The target is chloroplastic 2-C-methyl-D-erythritol 4-phosphate cytidylyltransferase from Pentapetalae.

Target sequence: MSILCSFYTFTQMLEVKEIVVVCDPSYKDVFEDVKGNSQVQLKFALPGKERQDSVYNGLQAVDSNSELVCVHDSARPLVLQGDVQKVLKDGLLNGAAVLGVPVKATIKEANTESFVVRTLDRKTLWEMQTPQVIKPNLLREGFELVNREGLEVTDDVSIVEHLKHPVYITEGSYTNIKVTTPDDLLLAERILNINSGESS

Starting minibinder sequence: MKKILKGKKIVVILILDPEEYPDKFISKRIIKEFAKILKRVGSIQPKNEIDEIKRQLILFKAFRKFFKIDEKNYEKKKKKK

Computed backbone of the complex, before any changes:
Amino acid sequence: MSILCSFYTFTQMLEVKEIVVVCDPSYKDVFEDVKGNSQVQLKFALPGKERQDSVYNGLQAVDSNSELVCVHDSARPLVLQGDVQKVLKDGLLNGAAVLGVPVKATIKEANTESFVVRTLDRKTLWEMQTPQVIKPNLLREGFELVNREGLEVTDDVSIVEHLKHPVYITEGSYTNIKVTTPDDLLLAERILNINSGESS
Amino acid sequence: MKKILKGKKIVVILILDPEEYPDKFISKRIIKEFAKILKRVGSIQPKNEIDEIKRQLILFKAFRKFFKIDEKNYEKKKKKK
Repeated sequence: MSILCSFYTFTQMLEVKEIVVVCDPSYKDVFEDVKGNSQVQLKFALPGKERQDSVYNGLQAVDSNSELVCVHDSARPLVLQGDVQKVLKDGLLNGAAVLGVPVKATIKEANTESFVVRTLDRKTLWEMQTPQVIKPNLLREGFELVNREGLEVTDDVSIVEHLKHPVYITEGSYTNIKVTTPDDLLLAERILNINSGESS
Repeated sequence: MKKILKGKKIVVILILDPEEYPDKFISKRIIKEFAKILKRVGSIQPKNEIDEIKRQLILFKAFRKFFKIDEKNYEKKKKKK
């Protein structure tokens, strides 16, 4: 159900012309129902073995005349349209951009014996989110390299980092949390209550 | 809409990883009921960010109610294995 919230947000944005949902085919009719009267073109792709394979499969369904690809985790249902607009702009201008927030927690580097090596400087550390926005030809070139050389992939923009292409960080919102557990659902509802002006 | 984005062909790739979230055991019937609520919330752009957040809140209250029902079914399946 959180997956439908993310989809719904994109169907409401005029900037979005096409949505490729990477999912088990048994969910297709649910997404068609949620699409409703939206003018967005809806397509589907099969999940891969790993995240990067799912992104690759989705990319194969993207129209060849597309100018920008926005990869989003369905498990981030609270993303704000304003933040999506910012990262889309930055991706268009820079070729690749990602939503992120400055790290708040103290981060330690540890050794294999569980001792602290050093405290990292939080001023230069960012927590990555989605959307991650990449020009399609750049993403295709990155996949060619990664697949040919068996390179490690983490997030979606890491693919173009292998090309040594710069990736811009668009500052997002701390409310753009990943919702994967029942506790995450409680946190998400509380965030929405506070930000809507409701007391709970 | 930002002017720089006007006329650009923008495509979203939406990734569903069923191993990352608890609704993989949610029945298709309950998912379809949730989809009806989504359609009622609106098919037009929110007026502003507060309206957007209020719409999200309506969806999450409905989602939490339905998730609580399927969470019980999920725990039953785990015990059966």

All structures and binding effects are computed rather than measured, and may be mistaken.

## Candidate 1

The replacement p.Lys6Glu reverses the charge of a binder loop residue with no persistent target contact. It is predicted to impair binding, so the starting design remains the running best. The glutamate also finds no partner. Binder Met1 shifts from target Leu14 and Glu15 to Lys89, suggesting an indirect effect.

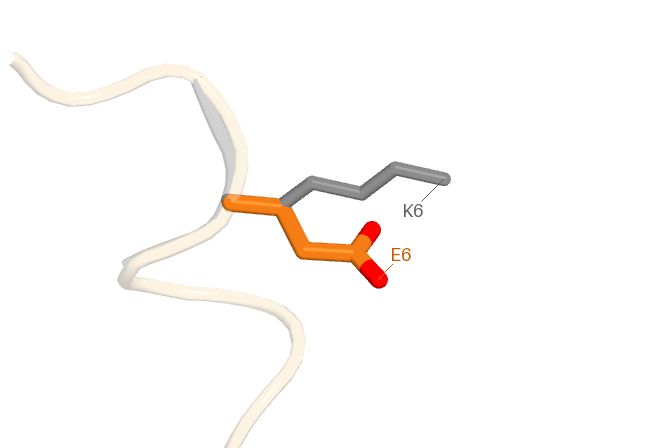
Close-up of p.Lys6Glu, old side chain gray and new orange; target residues, blue in close-ups, are too distant to appear. The close-ups each come from a single predicted structure, whose polar contacts are dashed; a bond that most other predictions lack is treated as absent in the text.

## Candidate 2

In the same loop, p.Gly7Leu replaces a glycine that grazes target Glu67. The change is predicted to impair binding and is dropped. Leucine adds no real packing, while neighboring contacts rearrange, possibly because the loop depends on glycine's backbone freedom.

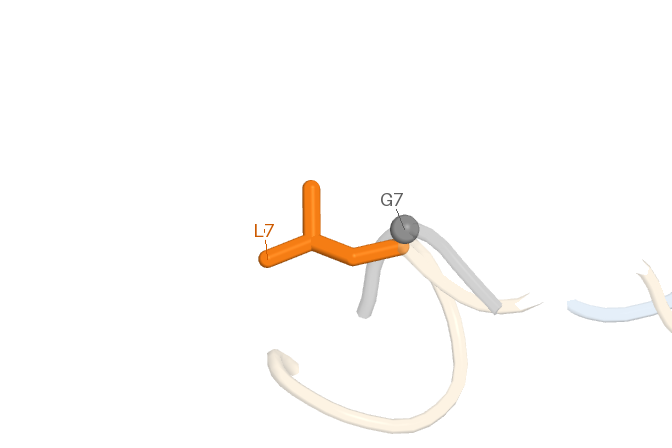
Close-up of p.Gly7Leu, with no target residue near enough to draw.

## Candidate 3

In p.Leu14Asn/p.Lys54Leu/p.Leu57Ala/p.Phe63Glu, the original strand leucine rests against target Phe7, His72 and Ser74. In the binder's second helix, the lysine skims target Ser196, the leucine meets Leu192 and Asn193, and the phenylalanine meets Met1 and Leu185. The set is predicted to impair binding and is discarded.

Binder Asn14 keeps the strand pairing and adds hydrogen bonds but leaves target Phe7. Binder Leu54 packs against target Ser196, Ala57 loses target Asn193, and Glu63 trades target Leu185 for Ser2. Lost hydrophobic packing may outweigh the gains, though no replacement is isolated.

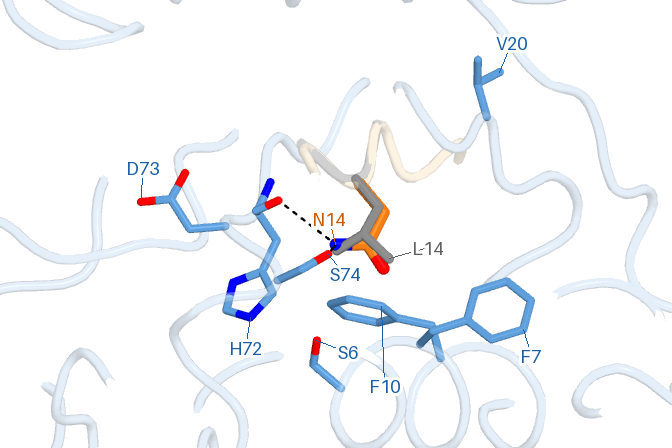
The p.Leu14Asn site with target Phe7, Phe10, Val20, His72 and Ser74.

## Candidate 4

With p.Leu5Tyr, an aromatic ring replaces a loop leucine lying against target Glu15 and Leu88. This is predicted to impair binding and is not kept. Tyrosine adds packing and hydrogen bonds, but binder Lys2 loses target Gln85, Lys86 and Lys89. The larger ring may displace its neighbor.

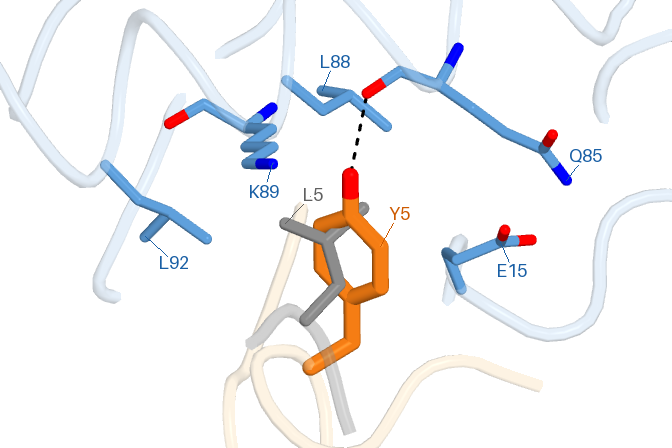
The p.Leu5Tyr site with target Glu15, Gln85, Leu88, Lys89 and Leu92.

## Candidate 5

In the second helix, p.Gln56Leu removes a glutamine that touches target Leu192 and hydrogen-bonds to the backbone of target Val79. It is predicted to improve binding and becomes the running best. Leucine gives up the hydrogen bond but contacts both target Leu78 and Leu192, a nonpolar patch that probably suits it better than an amide.

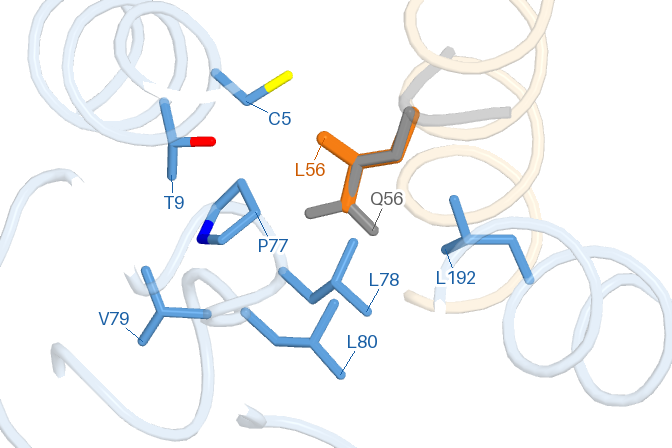
The p.Gln56Leu site with target Leu78, Val79 and Leu192.

## Candidate 6

The strand replacement p.Ile15Leu alters a side chain nestled against target Val22, Ser54 and Val55. Predicted binding is essentially unchanged, and isoleucine stays. Leucine preserves the backbone hydrogen bonds and also reaches target Arg51 and Val71, so either isomer appears to fill the site adequately.

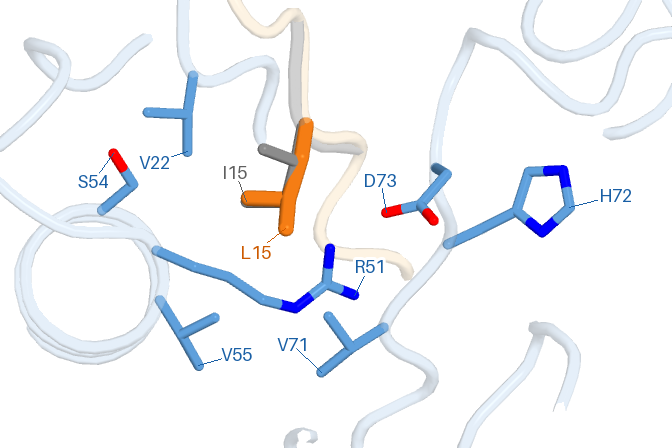
The p.Ile15Leu site with target Val22, Arg51, Ser54, Val55 and Val71.

## Candidate 7

The set p.Lys9Asn/p.Tyr21Glu/p.Val41Ala/p.Phe63Met spans the loops and second helix. The lysine touches target Asn65 and Ser66, the tyrosine Ile3 and the phenylalanine Met1, while the valine brushes Tyr8. Together the replacements are predicted to improve binding, and all are carried forward.

Binder Asn9 hydrogen-bonds to the target Asn65 backbone, and binder Glu21 to target Tyr27. The methionine adds target Ser2, while the alanine has no lasting contact. The new hydrogen bonds may help, but individual contributions cannot be separated.

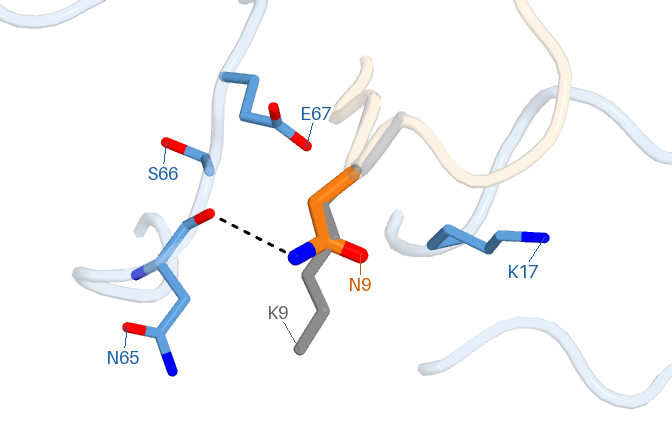
The p.Lys9Asn site with target Lys17, Asn65, Ser66 and Glu67.

## Candidate 8

Between the binder's helices, p.Gly42Pro replaces a glycine whose backbone hydrogen-bonds to target Tyr8. The candidate is predicted to improve binding and is adopted. That bond persists, and binder Ala41 now settles against the same tyrosine. Proline plausibly stiffens the loop in a shape that fits the target.

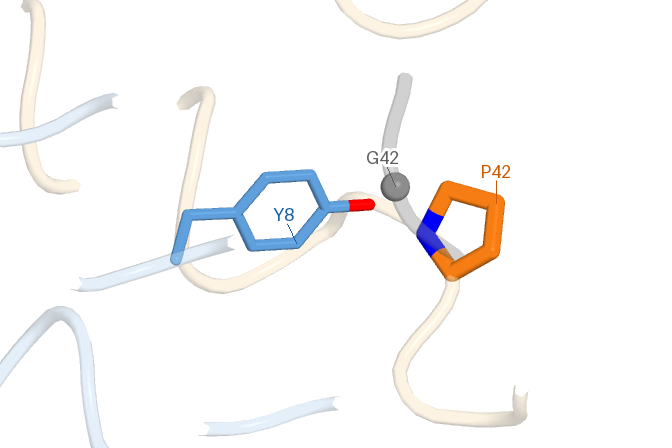
The p.Gly42Pro site with target Tyr8.

## Candidate 9

In p.Lys8Leu/p.Val12Leu/p.Ile13Arg/p.Lys61Glu, the original strand valine sits among target Phe10, Val16, Ile19 and Cys70, and the isoleucine against residues including Leu59, Val62 and Val69. Binder Lys8 meets target Leu92, and binder Lys61 grazes target Glu189. The combination is predicted to impair binding and is rejected.

Binder Leu12 and Arg13 lose their backbone pairing and, like Leu8, make only glancing contacts. The glutamate lies near the like-charged target Glu189. A bulky charge in a hydrophobic site could dislodge the strand, although arginine is not tested alone.

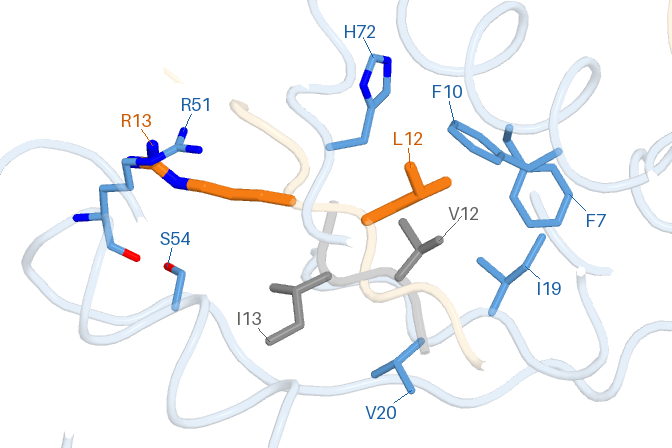
The p.Val12Leu/p.Ile13Arg sites, with the old binder overlaid on the new pose, near target Phe10, Ile19, Val20 and His72.

## Candidate 10

The set p.Pro22Ser/p.Phe34His/p.Phe60Leu/p.Lys61Arg changes a loop proline contacting target Val179 to Thr181 and Leu185, and a first-helix phenylalanine contacting target Met1 and Leu4. Binder Phe60 lies among target Cys5, Pro77, Leu78, Leu185, Ala188 and Leu192, while the adjacent lysine skims Glu189. These replacements are predicted to impair binding and are not retained.

Serine loses the proline's contacts, histidine loses target Leu4, and leucine falls short of target Cys5, Pro77 and Leu78. Arginine's new salt bridge to target Glu189 apparently cannot offset the combined loss of packing.

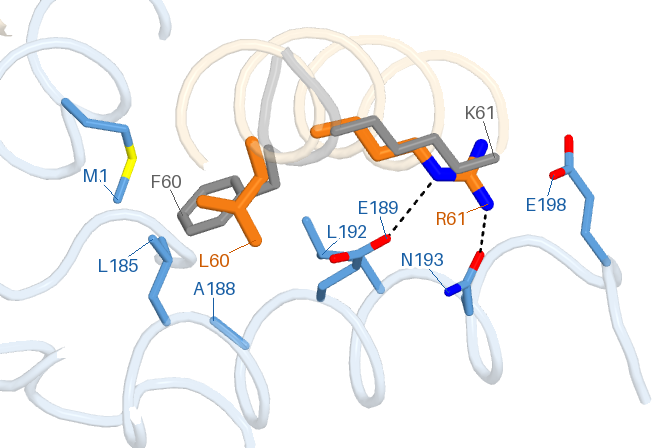
The p.Phe60Leu/p.Lys61Arg sites with target Leu185, Ala188, Glu189, Leu192 and Asn193.

## Candidate 11

The charge reversal p.Glu49Arg affects a second-helix residue resting on target Leu80. It is predicted to impair binding, so glutamate stays. Arginine keeps the same partner, and the local contacts do not explain the result.

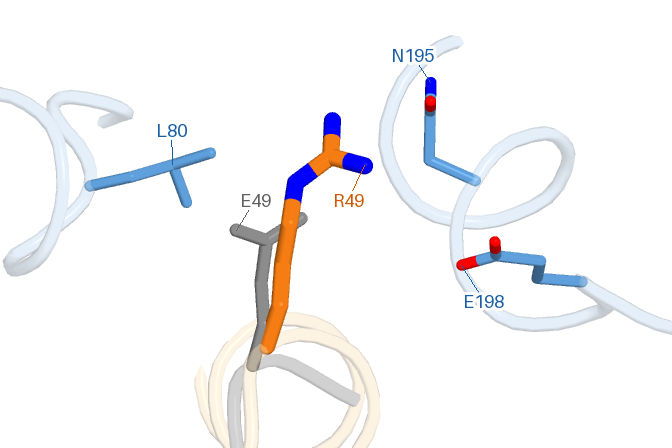
The p.Glu49Arg site with target Leu80, Asn195 and Glu198.

## Candidate 12

Just before the strand, p.Lys8His replaces a lysine touching target Leu92. Binding is predicted to stay about the same, and the running best stands. Histidine keeps that contact and adds target Glu67, suggesting some tolerance at this loop position.

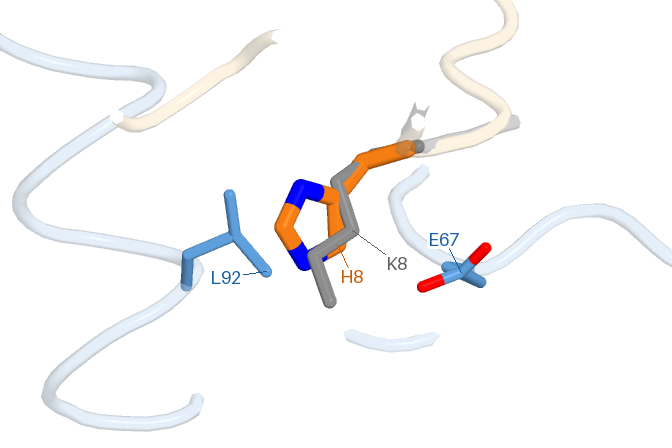
The p.Lys8His site with target Glu67 and Leu92.

## Candidate 13

In p.Lys2His/p.Ile4Lys/p.Arg55Lys/p.Phe60Leu, the original lysine touches target Gln85, and the isoleucine Lys89, Leu92 and Leu93. The arginine hydrogen-bonds to target Gln12, and the phenylalanine fills the site around target Pro77 and Leu192. This candidate is predicted to impair binding and is set aside.

Binder His2 moves to target Glu15 and Lys89, Lys4 loses both target leucines, and Lys55 has no stable partner. Binder Leu60 reaches only target Ala188 and Glu189. Both candidates carrying p.Phe60Leu lose packing here, which suggests that the ring matters, though neither isolates it.

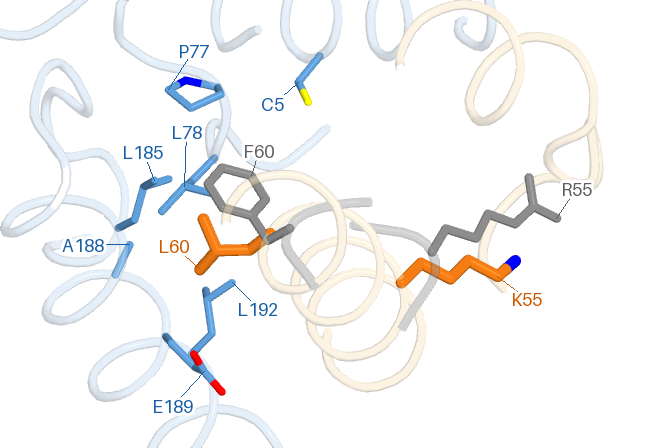
The p.Arg55Lys/p.Phe60Leu sites with target Cys5, Pro77, Leu78, Ala188 and Leu192.

## Candidate 14

The set p.Leu16His/p.Leu38Met/p.Gln45Pro/p.Phe67Tyr replaces a strand leucine contacting target Ile3, Cys23, Tyr27 and Phe31, and a first-helix leucine contacting target Leu4, Tyr8 and Val34. The loop glutamine brushes target Gln12 to Leu14 and Gln81, and the second-helix phenylalanine meets target Pro182 and Leu185. The combination is predicted to improve binding and becomes the running best.

Binder His16 loses target Phe31 but keeps the strand pairing and hydrogen-bonds to target Ser74. Proline rests against target Leu14, while methionine and tyrosine keep their predecessors' partners. The new bond and a stiffer loop may both contribute, but the gain belongs to the set.

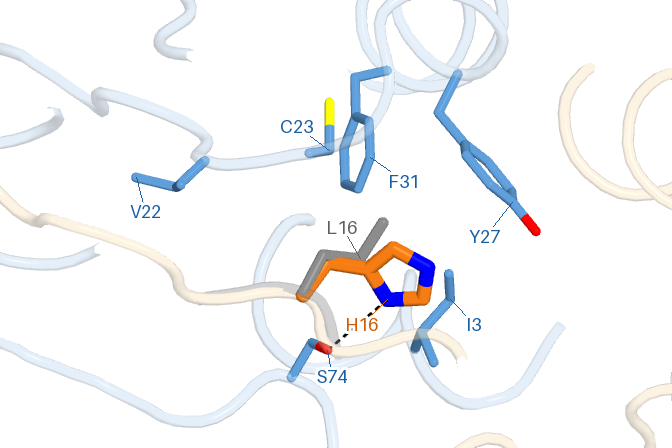
The p.Leu16His site with target Ile3, Cys23, Tyr27, Phe31 and Ser74.

## Candidate 15

In p.Glu20Gly/p.Ser43Asp/p.Pro46Ile/p.Leu57Trp, the original loop glutamate forms a salt bridge with target Lys178 and touches Thr180. The serine skims target Thr11 and Gln12, the proline meets Gln81, and the helical leucine meets Leu192 and Asn193. The set is predicted to impair binding severely and is discarded.

Glycine loses the salt bridge, and aspartate and isoleucine make only marginal contacts. Tryptophan adds target Glu189 and Ser196, yet elsewhere binder Glu21 and Pro42 lose their hydrogen bonds to the target. Disruption of both loops may explain the large effect, with no single cause established.

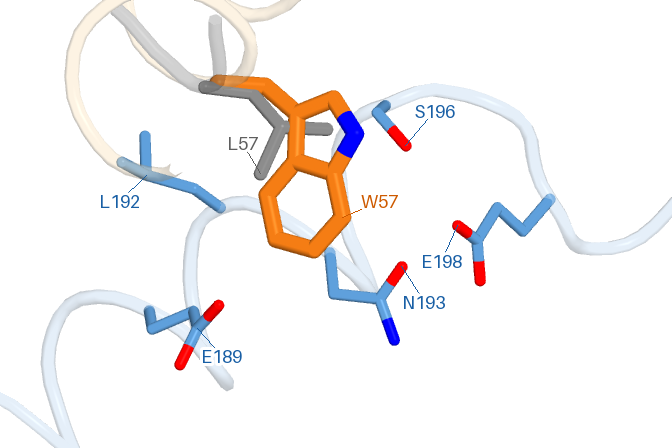
The p.Leu57Trp site with target Glu189, Leu192, Asn193 and Ser196.

## The overall best design

Candidate 14, which also carries the replacements from candidates 5, 7 and 8, is the overall best. It is predicted to bind far better than the starting design, and its interface is modelled with confidence.

Final sequence: MKKILKGKNIVVILIHDPEEEPDKFISKRIIKEFAKIMKRAPSIPPKNEIDEIKRLLILFKAMRKFYKIDEKNYEKKKKKK

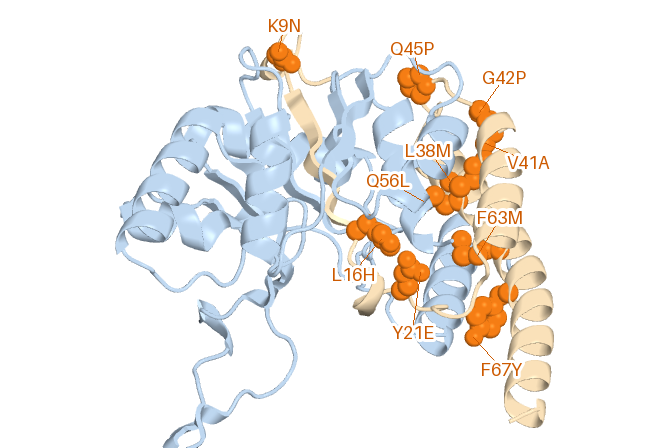
The final complex, with the target pale blue, the binder pale orange and side chains that differ from the start as orange spheres.

The predictions favor a binder whose residues 10 to 16 form a strand paired with target strands on both sides. Its core suits aliphatic side chains, as in Ile10, Val11, Val12, Ile13, Leu14 and either isoleucine or leucine at 15. Hydrogen-bonding side chains fit at its ends, as with Asn9 and His16.

In the binder's helices, the favored design places Phe34 and Met38 against target Leu4, and Leu56, Leu57 and aromatic Phe60 around target Leu192. Its loops keep Glu20 paired with target Lys178, and prolines at 22, 42, 45 and 46. Only the gains from Leu56 and Pro42 are isolated by single replacements.

The predictions disfavor polar or charged residues in the strand core and a smaller side chain at binder position 60, although that evidence comes from combined replacements. They also disfavor added bulk at positions 5 and 7 and charge reversal at 6 and 49. Extra contacts alone do not ensure better predicted binding, especially when established packing is displaced.